# Designing a minibinder against a DjlA N-terminal domain protein

The target is a co-chaperone DjlA N-terminal domain-containing protein from Crocinitomicaceae.

Target sequence: MGTIAQIFESGERSAHKGLFNNLVMLARVDGEVAASEQNLLKRIAKRLALTDEQVKEIMDHPDSYPMVPPVSKEERFDRFIQFVEMVCIDGVIDPAEEKLTHKYGLALGFTEDVHEIEVKVIDLLKAGKSRSEILEEMM

Starting binder sequence: DNEAVRIIRKVIAAVKEEDPDYDKVESLLKQIKKLYEDDSKKSKKIREIVQQTLALVILLKEAQSNGAKFAEKFFINILIALAEKLLDLLQQ

Predicted starting complex, target first:
Amino acid sequence: MGTIAQIFESGERSAHKGLFNNLVMLARVDGEVAASEQNLLKRIAKRLALTDEQVKEIMDHPDSYPMVPPVSKEERFDRFIQFVEMVCIDGVIDPAEEKLTHKYGLALGFTEDVHEIEVKVIDLLKAGKSRSEILEEMM
Amino acid sequence: DNEAVRIIRKVIAAVKEEDPDYDKVESLLKQIKKLYEDDSKKSKKIREIVQQTLALVILLKEAQSNGAKFAEKFFINILIALAEKLLDLLQQ
């Protein structure tokens, strides 16, 4: 009877595992992952409601949850806004968060303007805008 | 569209080589972008996927430069998936 729970989980939890797997691999693009980046990934895993076992599985086997790339511009913006919202707790992004956010923007296909988009999303979050309001303004 | 299909197949072959030449891959992707500069919905979608693929090339260059073989392979597979989506679109 885990199949129905797994199907429901795969609609939401599978996306979280795939996102986390991508973030782990993005952090590894630069080689060894610094302690500050490891701590950031741990915080993100908590916000994605991943168990310690799921985190260990992905860290040990970093191709466990391949993420289907989104081709829709709206979906790419939505995922980026969701990520910035998750890491930008009080309107401040530290250097490790900025570095990972930039790489995630690249992975979603934002080449020339990742920083500009990030700044705009942060400003709108500080202004109290919802994710759907931010998405509408970015489209 | 035959030219764009040929170029995309070259991209896929190039990233499967033992030590890919990502400058070549980038150049090939930019050629596709130039073939579809009009404002049609199809051309806009093609350019969006090409831009998405070009962004992955940036990550792949970094991974290769840093010797991050697992990360490089992981993002090569994502690039191939995008290239295959582009082939499907071009062959309609």

All structures and binding outcomes here are computed estimates, not measurements.

## Helix 3 and the surface around target Gly109 and Val29

The first variant carries A55I and A68S. With the starting design as the current lead, it keeps predicted affinity at baseline. Binder Ala55, in helix 3, rests against target Gly109, whereas isoleucine meets target Val68 in a different pose. The binder's loop residue 68 leaves target Val29 and only grazes Thr111. Neither mutation is kept.

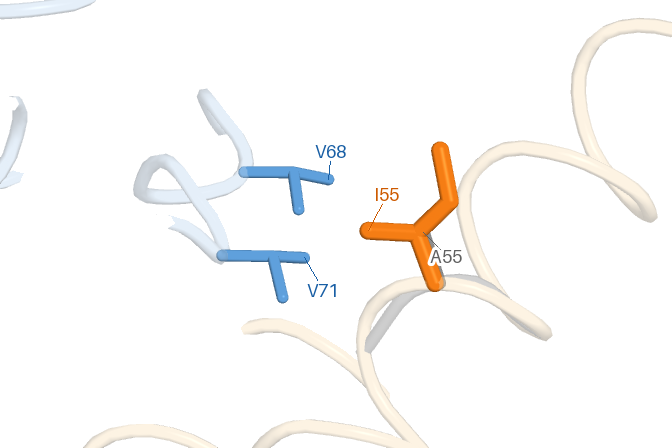
A55I near target Val68 and Val71, with the old binder laid onto the new pose, the old side chain gray, the new one orange and target residues blue. Only one of the repeated predictions is pictured each time, with dashes for its possible hydrogen bonds; the discussion ignores those that don't recur across predictions.

With E48R and N66Y, the binder likely ranks far below the current lead, and its placement becomes uncertain. Binder Glu48 lies near target Lys73 and Arg76, which could repel an arginine. Binder Asn66 hydrogen-bonds to the backbone of target Val29, a bond the much longer tyrosine may be unable to reproduce. Either could be responsible.

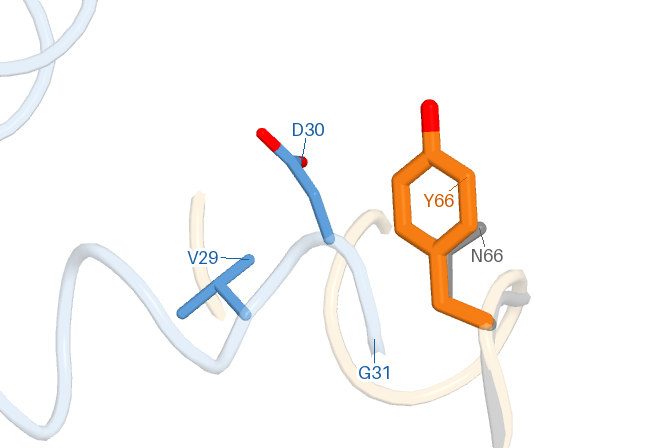
N66Y near target Val29, Asp30 and Gly31, with the variant laid onto the earlier pose.

The predicted outcome for Q51N with E62Y is a wash. Binder residue 51 skims target Gly109 and Thr111 either way. Tyrosine removes binder Glu62's negative charge from beside target Asp30 and leans on Val29, but binder Lys85 loses target Val71, perhaps offsetting any benefit.

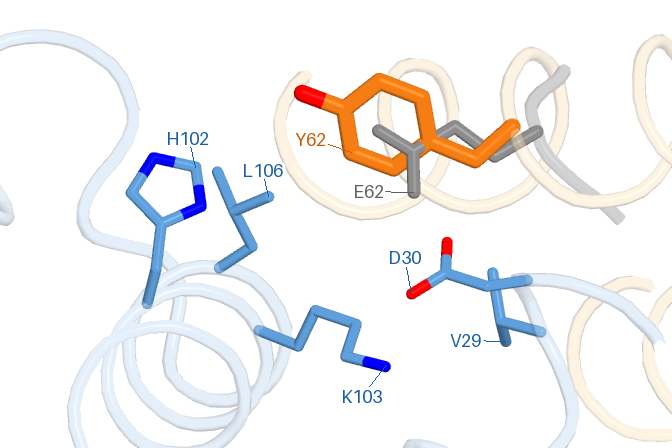
E62Y with target Val29, Asp30, His102, Lys103 and Leu106.

Against the current lead, E62W with F75M sharply lowers predicted affinity. Tryptophan settles against target Lys103 and Leu106. Binder Phe75, in helix 4, covers target Met25, Leu26 and Val29, but methionine retains only Val29. Binder Asn66 and Ala71 also lose their hold on Val29. Poorer coverage of this hydrophobic patch is a plausible cause, though tryptophan's bulk may contribute.

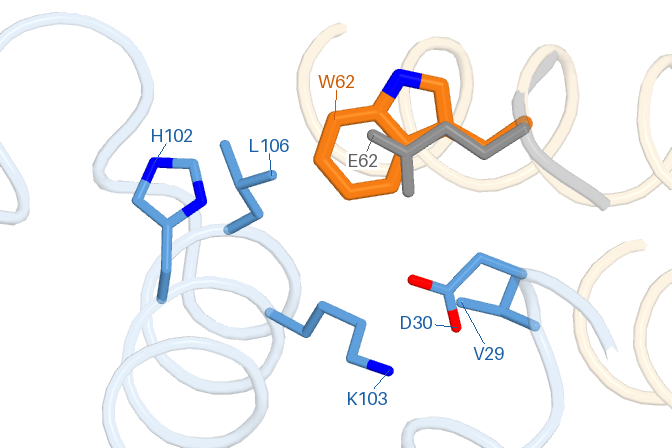
E62W with target Val29, Asp30, His102, Lys103 and Leu106.

## Helix 4 and its neighbors across the target's Pro62–Val71 loop

With F70I and I78H, the binder likely ranks alongside the current lead. Isoleucine at binder position 70 sits more firmly on target Met25 than phenylalanine does, while histidine keeps binder residue 78's contact with target Pro69 and adds Met67. Extra contact does not necessarily improve a design.

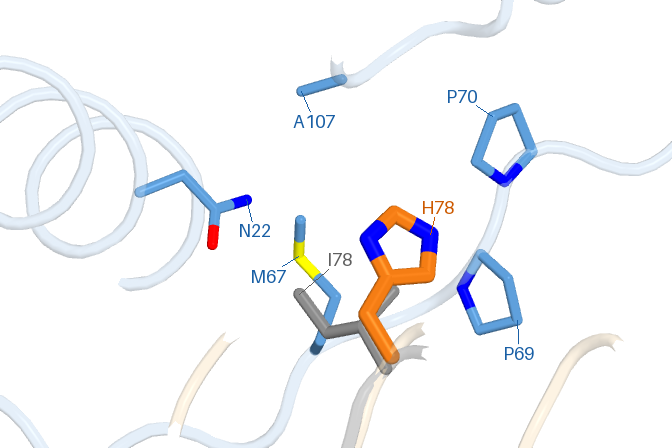
I78H with target Asn22, Met67, Pro69 and Pro70.

For Q51E with A81E, the computed outcome is essentially no change. Binder residue 51 stays peripheral, brushing target Gly109. Glutamate at binder position 81 reaches target Val68, where alanine has no steady partner, but binder Lys85 lets go of target Val71.

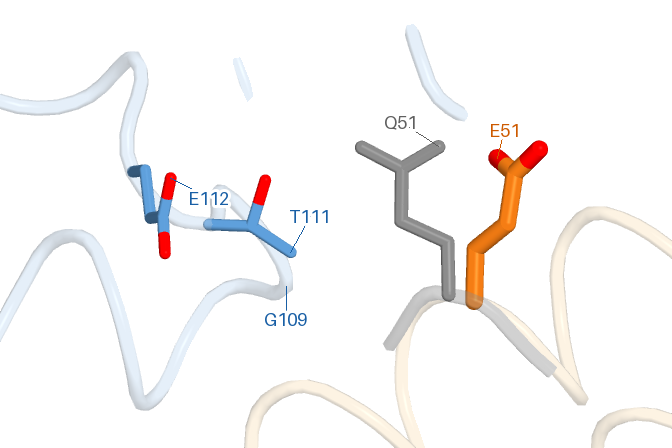
Q51E beside target Gly109, Thr111 and Glu112.

F74Y alone leaves predicted affinity at the current lead's level. Binder Phe74 lies against target Asn22, Met25 and Asp63. Tyrosine keeps the first two, trades Asp63 for Pro66 and hydrogen-bonds to Asn22. Polar groups give up water to form such bonds, which may explain the even result. The starting design remains the lead.

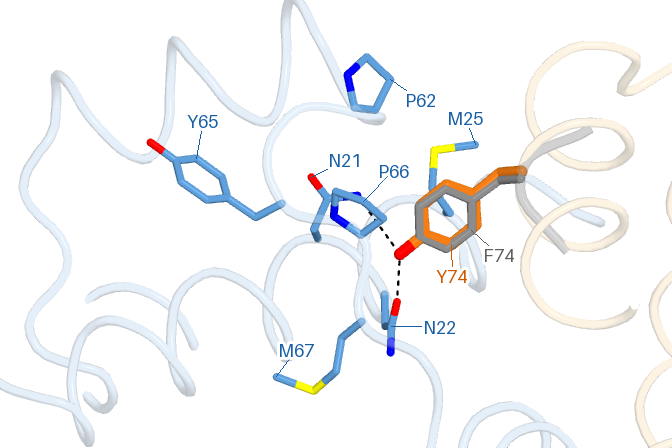
F74Y with target Asn21, Asn22, Met25, Tyr65, Pro66 and Met67.

## The central contacts of both helices

With A55F, the binder likely ranks far below the current lead, and no reliable pose emerges. Binder Ala55 faces target Gly109, whose lack of a side chain lets the helix approach closely. A rigid ring probably cannot fit there, consistent with the earlier isoleucine variant adopting a different pose.

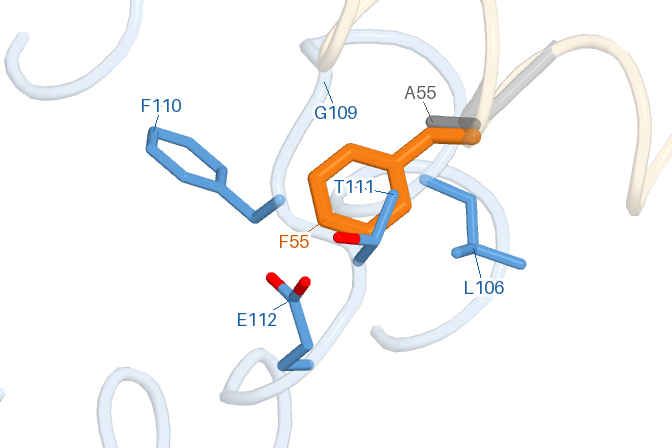
A55F near target Leu106, Gly109, Phe110 and Thr111, with the variant laid onto the earlier pose.

The predicted outcome for Q52L, A68R, A71M and F74M together is a large loss, with no dependable binding geometry. Leucine cannot make binder Gln52's hydrogen bond to the backbone of target Pro70. Binder Ala68 and Ala71 both nestle against target Val29, where longer side chains may crowd, and position 74 loses its ring. The blame cannot be divided.

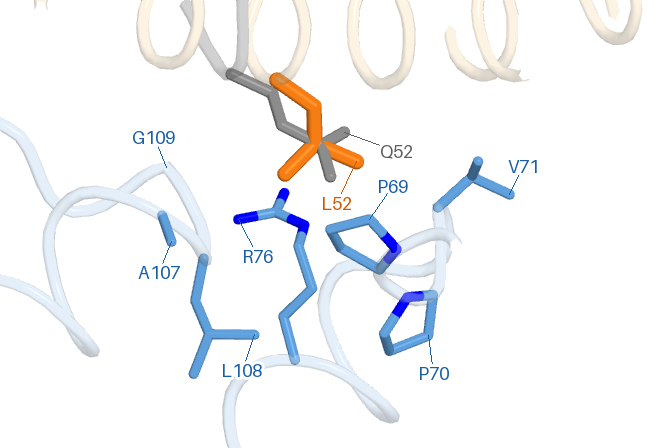
Q52L with target Pro69, Pro70, Val71, Arg76 and Gly109.

Relative to the current lead, Q51T with F74N lowers predicted affinity. Threonine remains marginal, while the small, polar asparagine retains only target Met25 among binder Phe74's partners. Binder Glu62 gains a hydrogen bond to target His102, but binder Asn66 loses its bond to target Val29. The missing ring is the likelier cause.

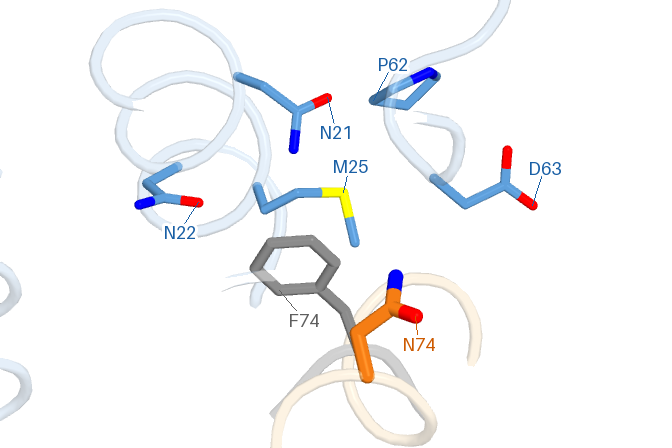
F74N with target Asn21, Asn22, Met25, Pro62 and Asp63.

With A55P and I58F, the binder is expected to rank well below the current lead. Proline adds target Leu106 and Thr111 to the Gly109 contact, and phenylalanine sits on Leu106 just as binder Ile58 does. These contacts do not explain the drop, but proline lacks a backbone NH and may distort helix 3.

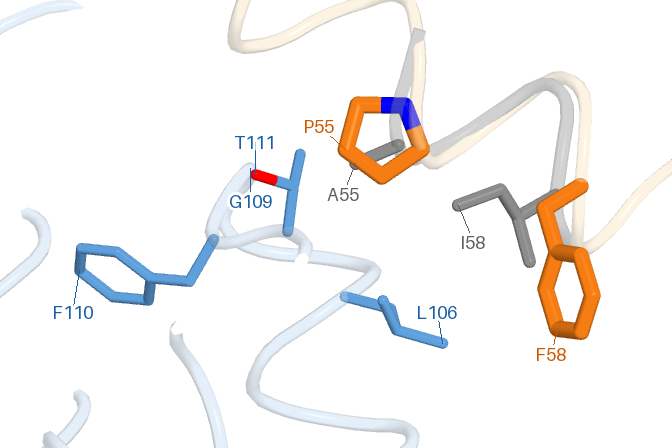
A55P and I58F with target Leu106, Gly109, Phe110 and Thr111.

For L56S, L59Q, I78T and L82Q together, the computed result is a heavy loss, and the binder finds no convincing position. Binder Leu59 normally contacts target Leu26, Lys103, Leu106 and Ala107, while the other three lie near target Ala107 or Pro69. Making all four polar probably removes hydrophobic surface needed for docking, and perhaps for folding.

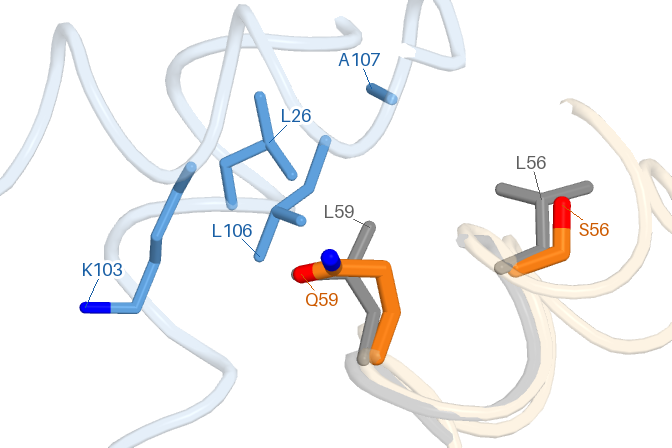
L59Q and L56S near target Leu26, Lys103, Leu106 and Ala107, with the variant laid onto the earlier pose.

F74M alone greatly lowers predicted affinity from the current lead's baseline. Methionine holds target Met25 but gives up Asn22 and Asp63, while binder Leu59 and Ala71 lose target Lys103 and Val29, respectively. Since tyrosine is tolerated, this site seems to need a flat aromatic ring rather than hydrophobicity alone.

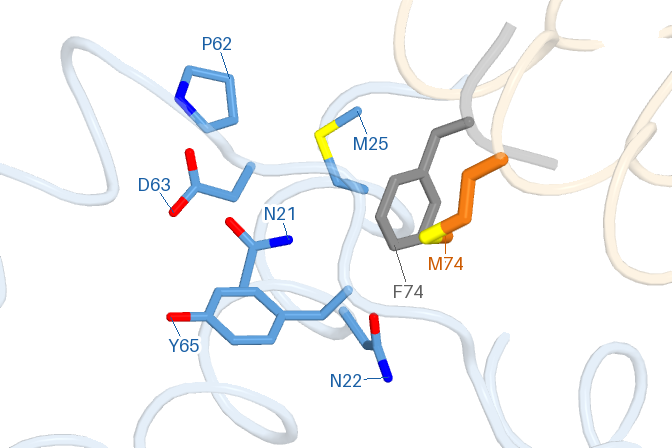
F74M with target Asn21, Asn22, Met25, Asp63 and Tyr65.

## The rim around target Asp30, Pro69 and Arg76

With Q51A, E62A, A63V and L82R, the binder likely ranks far below the current lead. Both new alanines make only faint contact, and valine presses more closely on target Val29. Arginine hydrogen-bonds to the backbone of target Pro69 and Pro70, where binder Leu82 makes little contact. However, binder Gln52 shifts its bond from target Pro70 to Val71, and binder Ala71 and Lys85 lose contacts. The new bonds may come at the expense of overall fit.

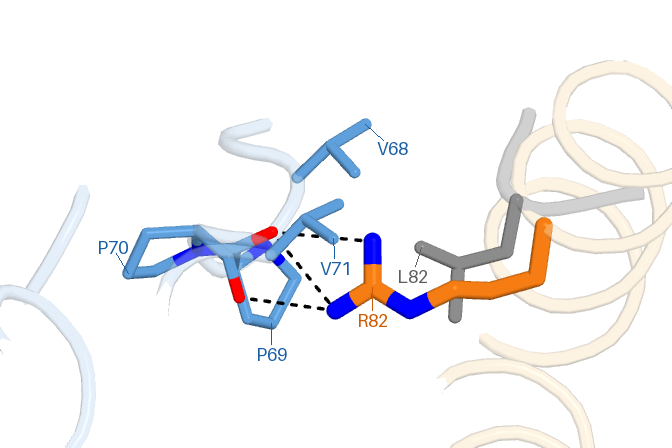
L82R with target Val68, Pro69, Pro70 and Val71.

The predicted outcome for E62K with F74Y is a gain. Lysine rests on target Val29 and replaces the negative charge near Asp30 with a positive one, while tyrosine again hydrogen-bonds to target Asn22. Because F74Y alone is neutral, E62K appears to make the difference, probably through charge, though it may depend on the tyrosine. This variant becomes the current lead.

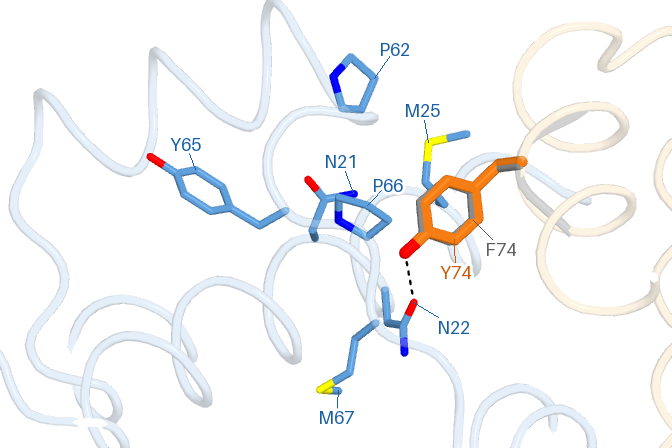
F74Y with target Asn21, Asn22, Met25, Tyr65, Pro66 and Met67.

With that new lead as the baseline, I78A raises predicted affinity. Alanine still touches target Pro69. Binder Tyr74 gains target Asn21 and a hydrogen bond to the Asn22 backbone, and binder Leu56 gains target Ala107, though binder Ile58 leaves target Thr111. The smaller side chain may let the helices settle closer. I78A is carried forward.

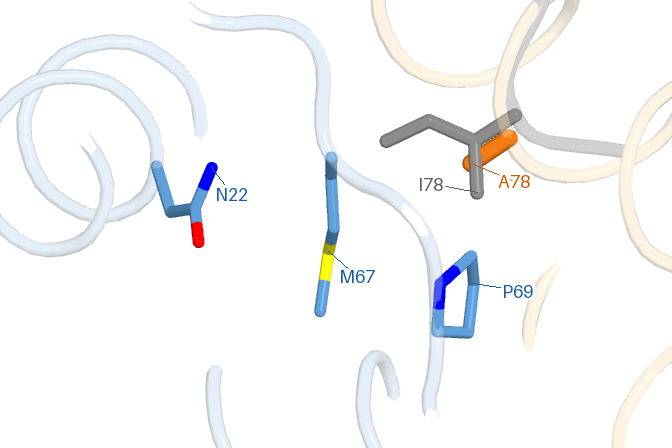
I78A with target Asn22, Met67 and Pro69.

With E48D, Q52Y, L54Y and F70Q, the binder likely ranks above the current lead. Binder Glu48 only grazes target Arg76, whereas aspartate forms salt bridges with both Lys73 and Arg76. Binder Tyr52 gives up glutamine's hydrogen bond to target Pro70 for one to the Ala107 backbone, and spreads across Pro69, Pro70, Arg76 and Ala107 through Gly109. Binder Gln70 hydrogen-bonds to target Arg28, while binder Tyr54 merely brushes target Thr111. No mutation can be credited individually, and all four are kept.

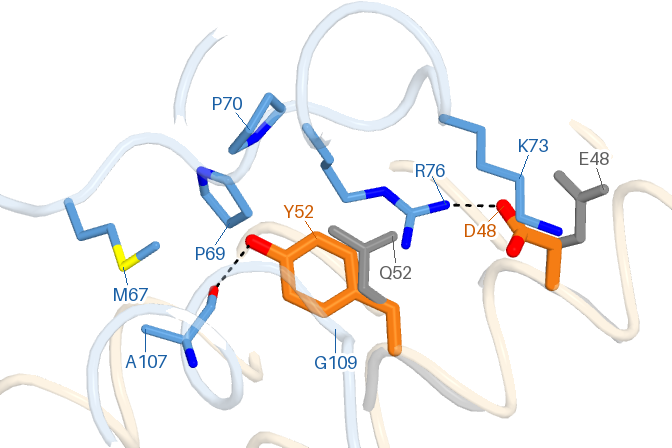
Q52Y and E48D with target Pro69, Pro70, Lys73, Arg76, Ala107 and Gly109.

## What the target wants from a binder

The best design combines E48D, Q52Y, L54Y, E62K, F70Q, F74Y and I78A. Its predicted binding is far better than the starting design's, and its interface is modelled with confidence.

Final binder sequence: DNEAVRIIRKVIAAVKEEDPDYDKVESLLKQIKKLYEDDSKKSKKIRDIVQYTYALVILLKKAQSNGAKQAEKYFINALIALAEKLLDLLQQ

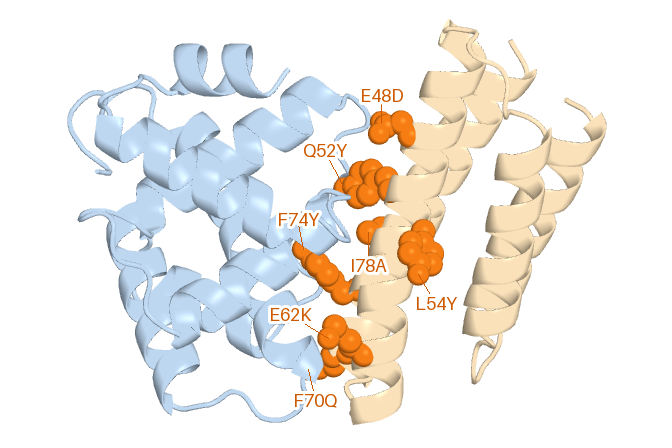
The final complex, with the target pale blue, the binder pale orange and side chains that differ from the start as orange spheres.

The predictions favor a hydrophobic center, with binder Leu59 and Phe75 covering target Met25, Leu26, Val29, Leu106 and Ala107. The best-supported preferences, from single mutations, are an aromatic ring at binder position 74 against target Asn22 and Met25, and alanine at positions 55, facing target Gly109, and 78, beside target Met67.

Around that center, the favored design matches charges and hydrogen bonds, although this evidence comes from combined mutations. Binder Asp48 pairs with target Lys73 and Arg76, and binder Lys62 replaces an acid near target Asp30. Binder Tyr52 bridges the target's Pro69 and Gly109 loops, while binder Asn66 and Gln70 bond to the target's Val29 backbone and Arg28, respectively.

The predictions argue against a large ring at binder position 55 or losing the ring at 74. More tentatively, they disfavor proline within helix 3, polar replacements in the hydrophobic center, a positive charge at binder position 48 and added bulk where the binder's Asn66, Ala68 and Ala71 meet target Val29.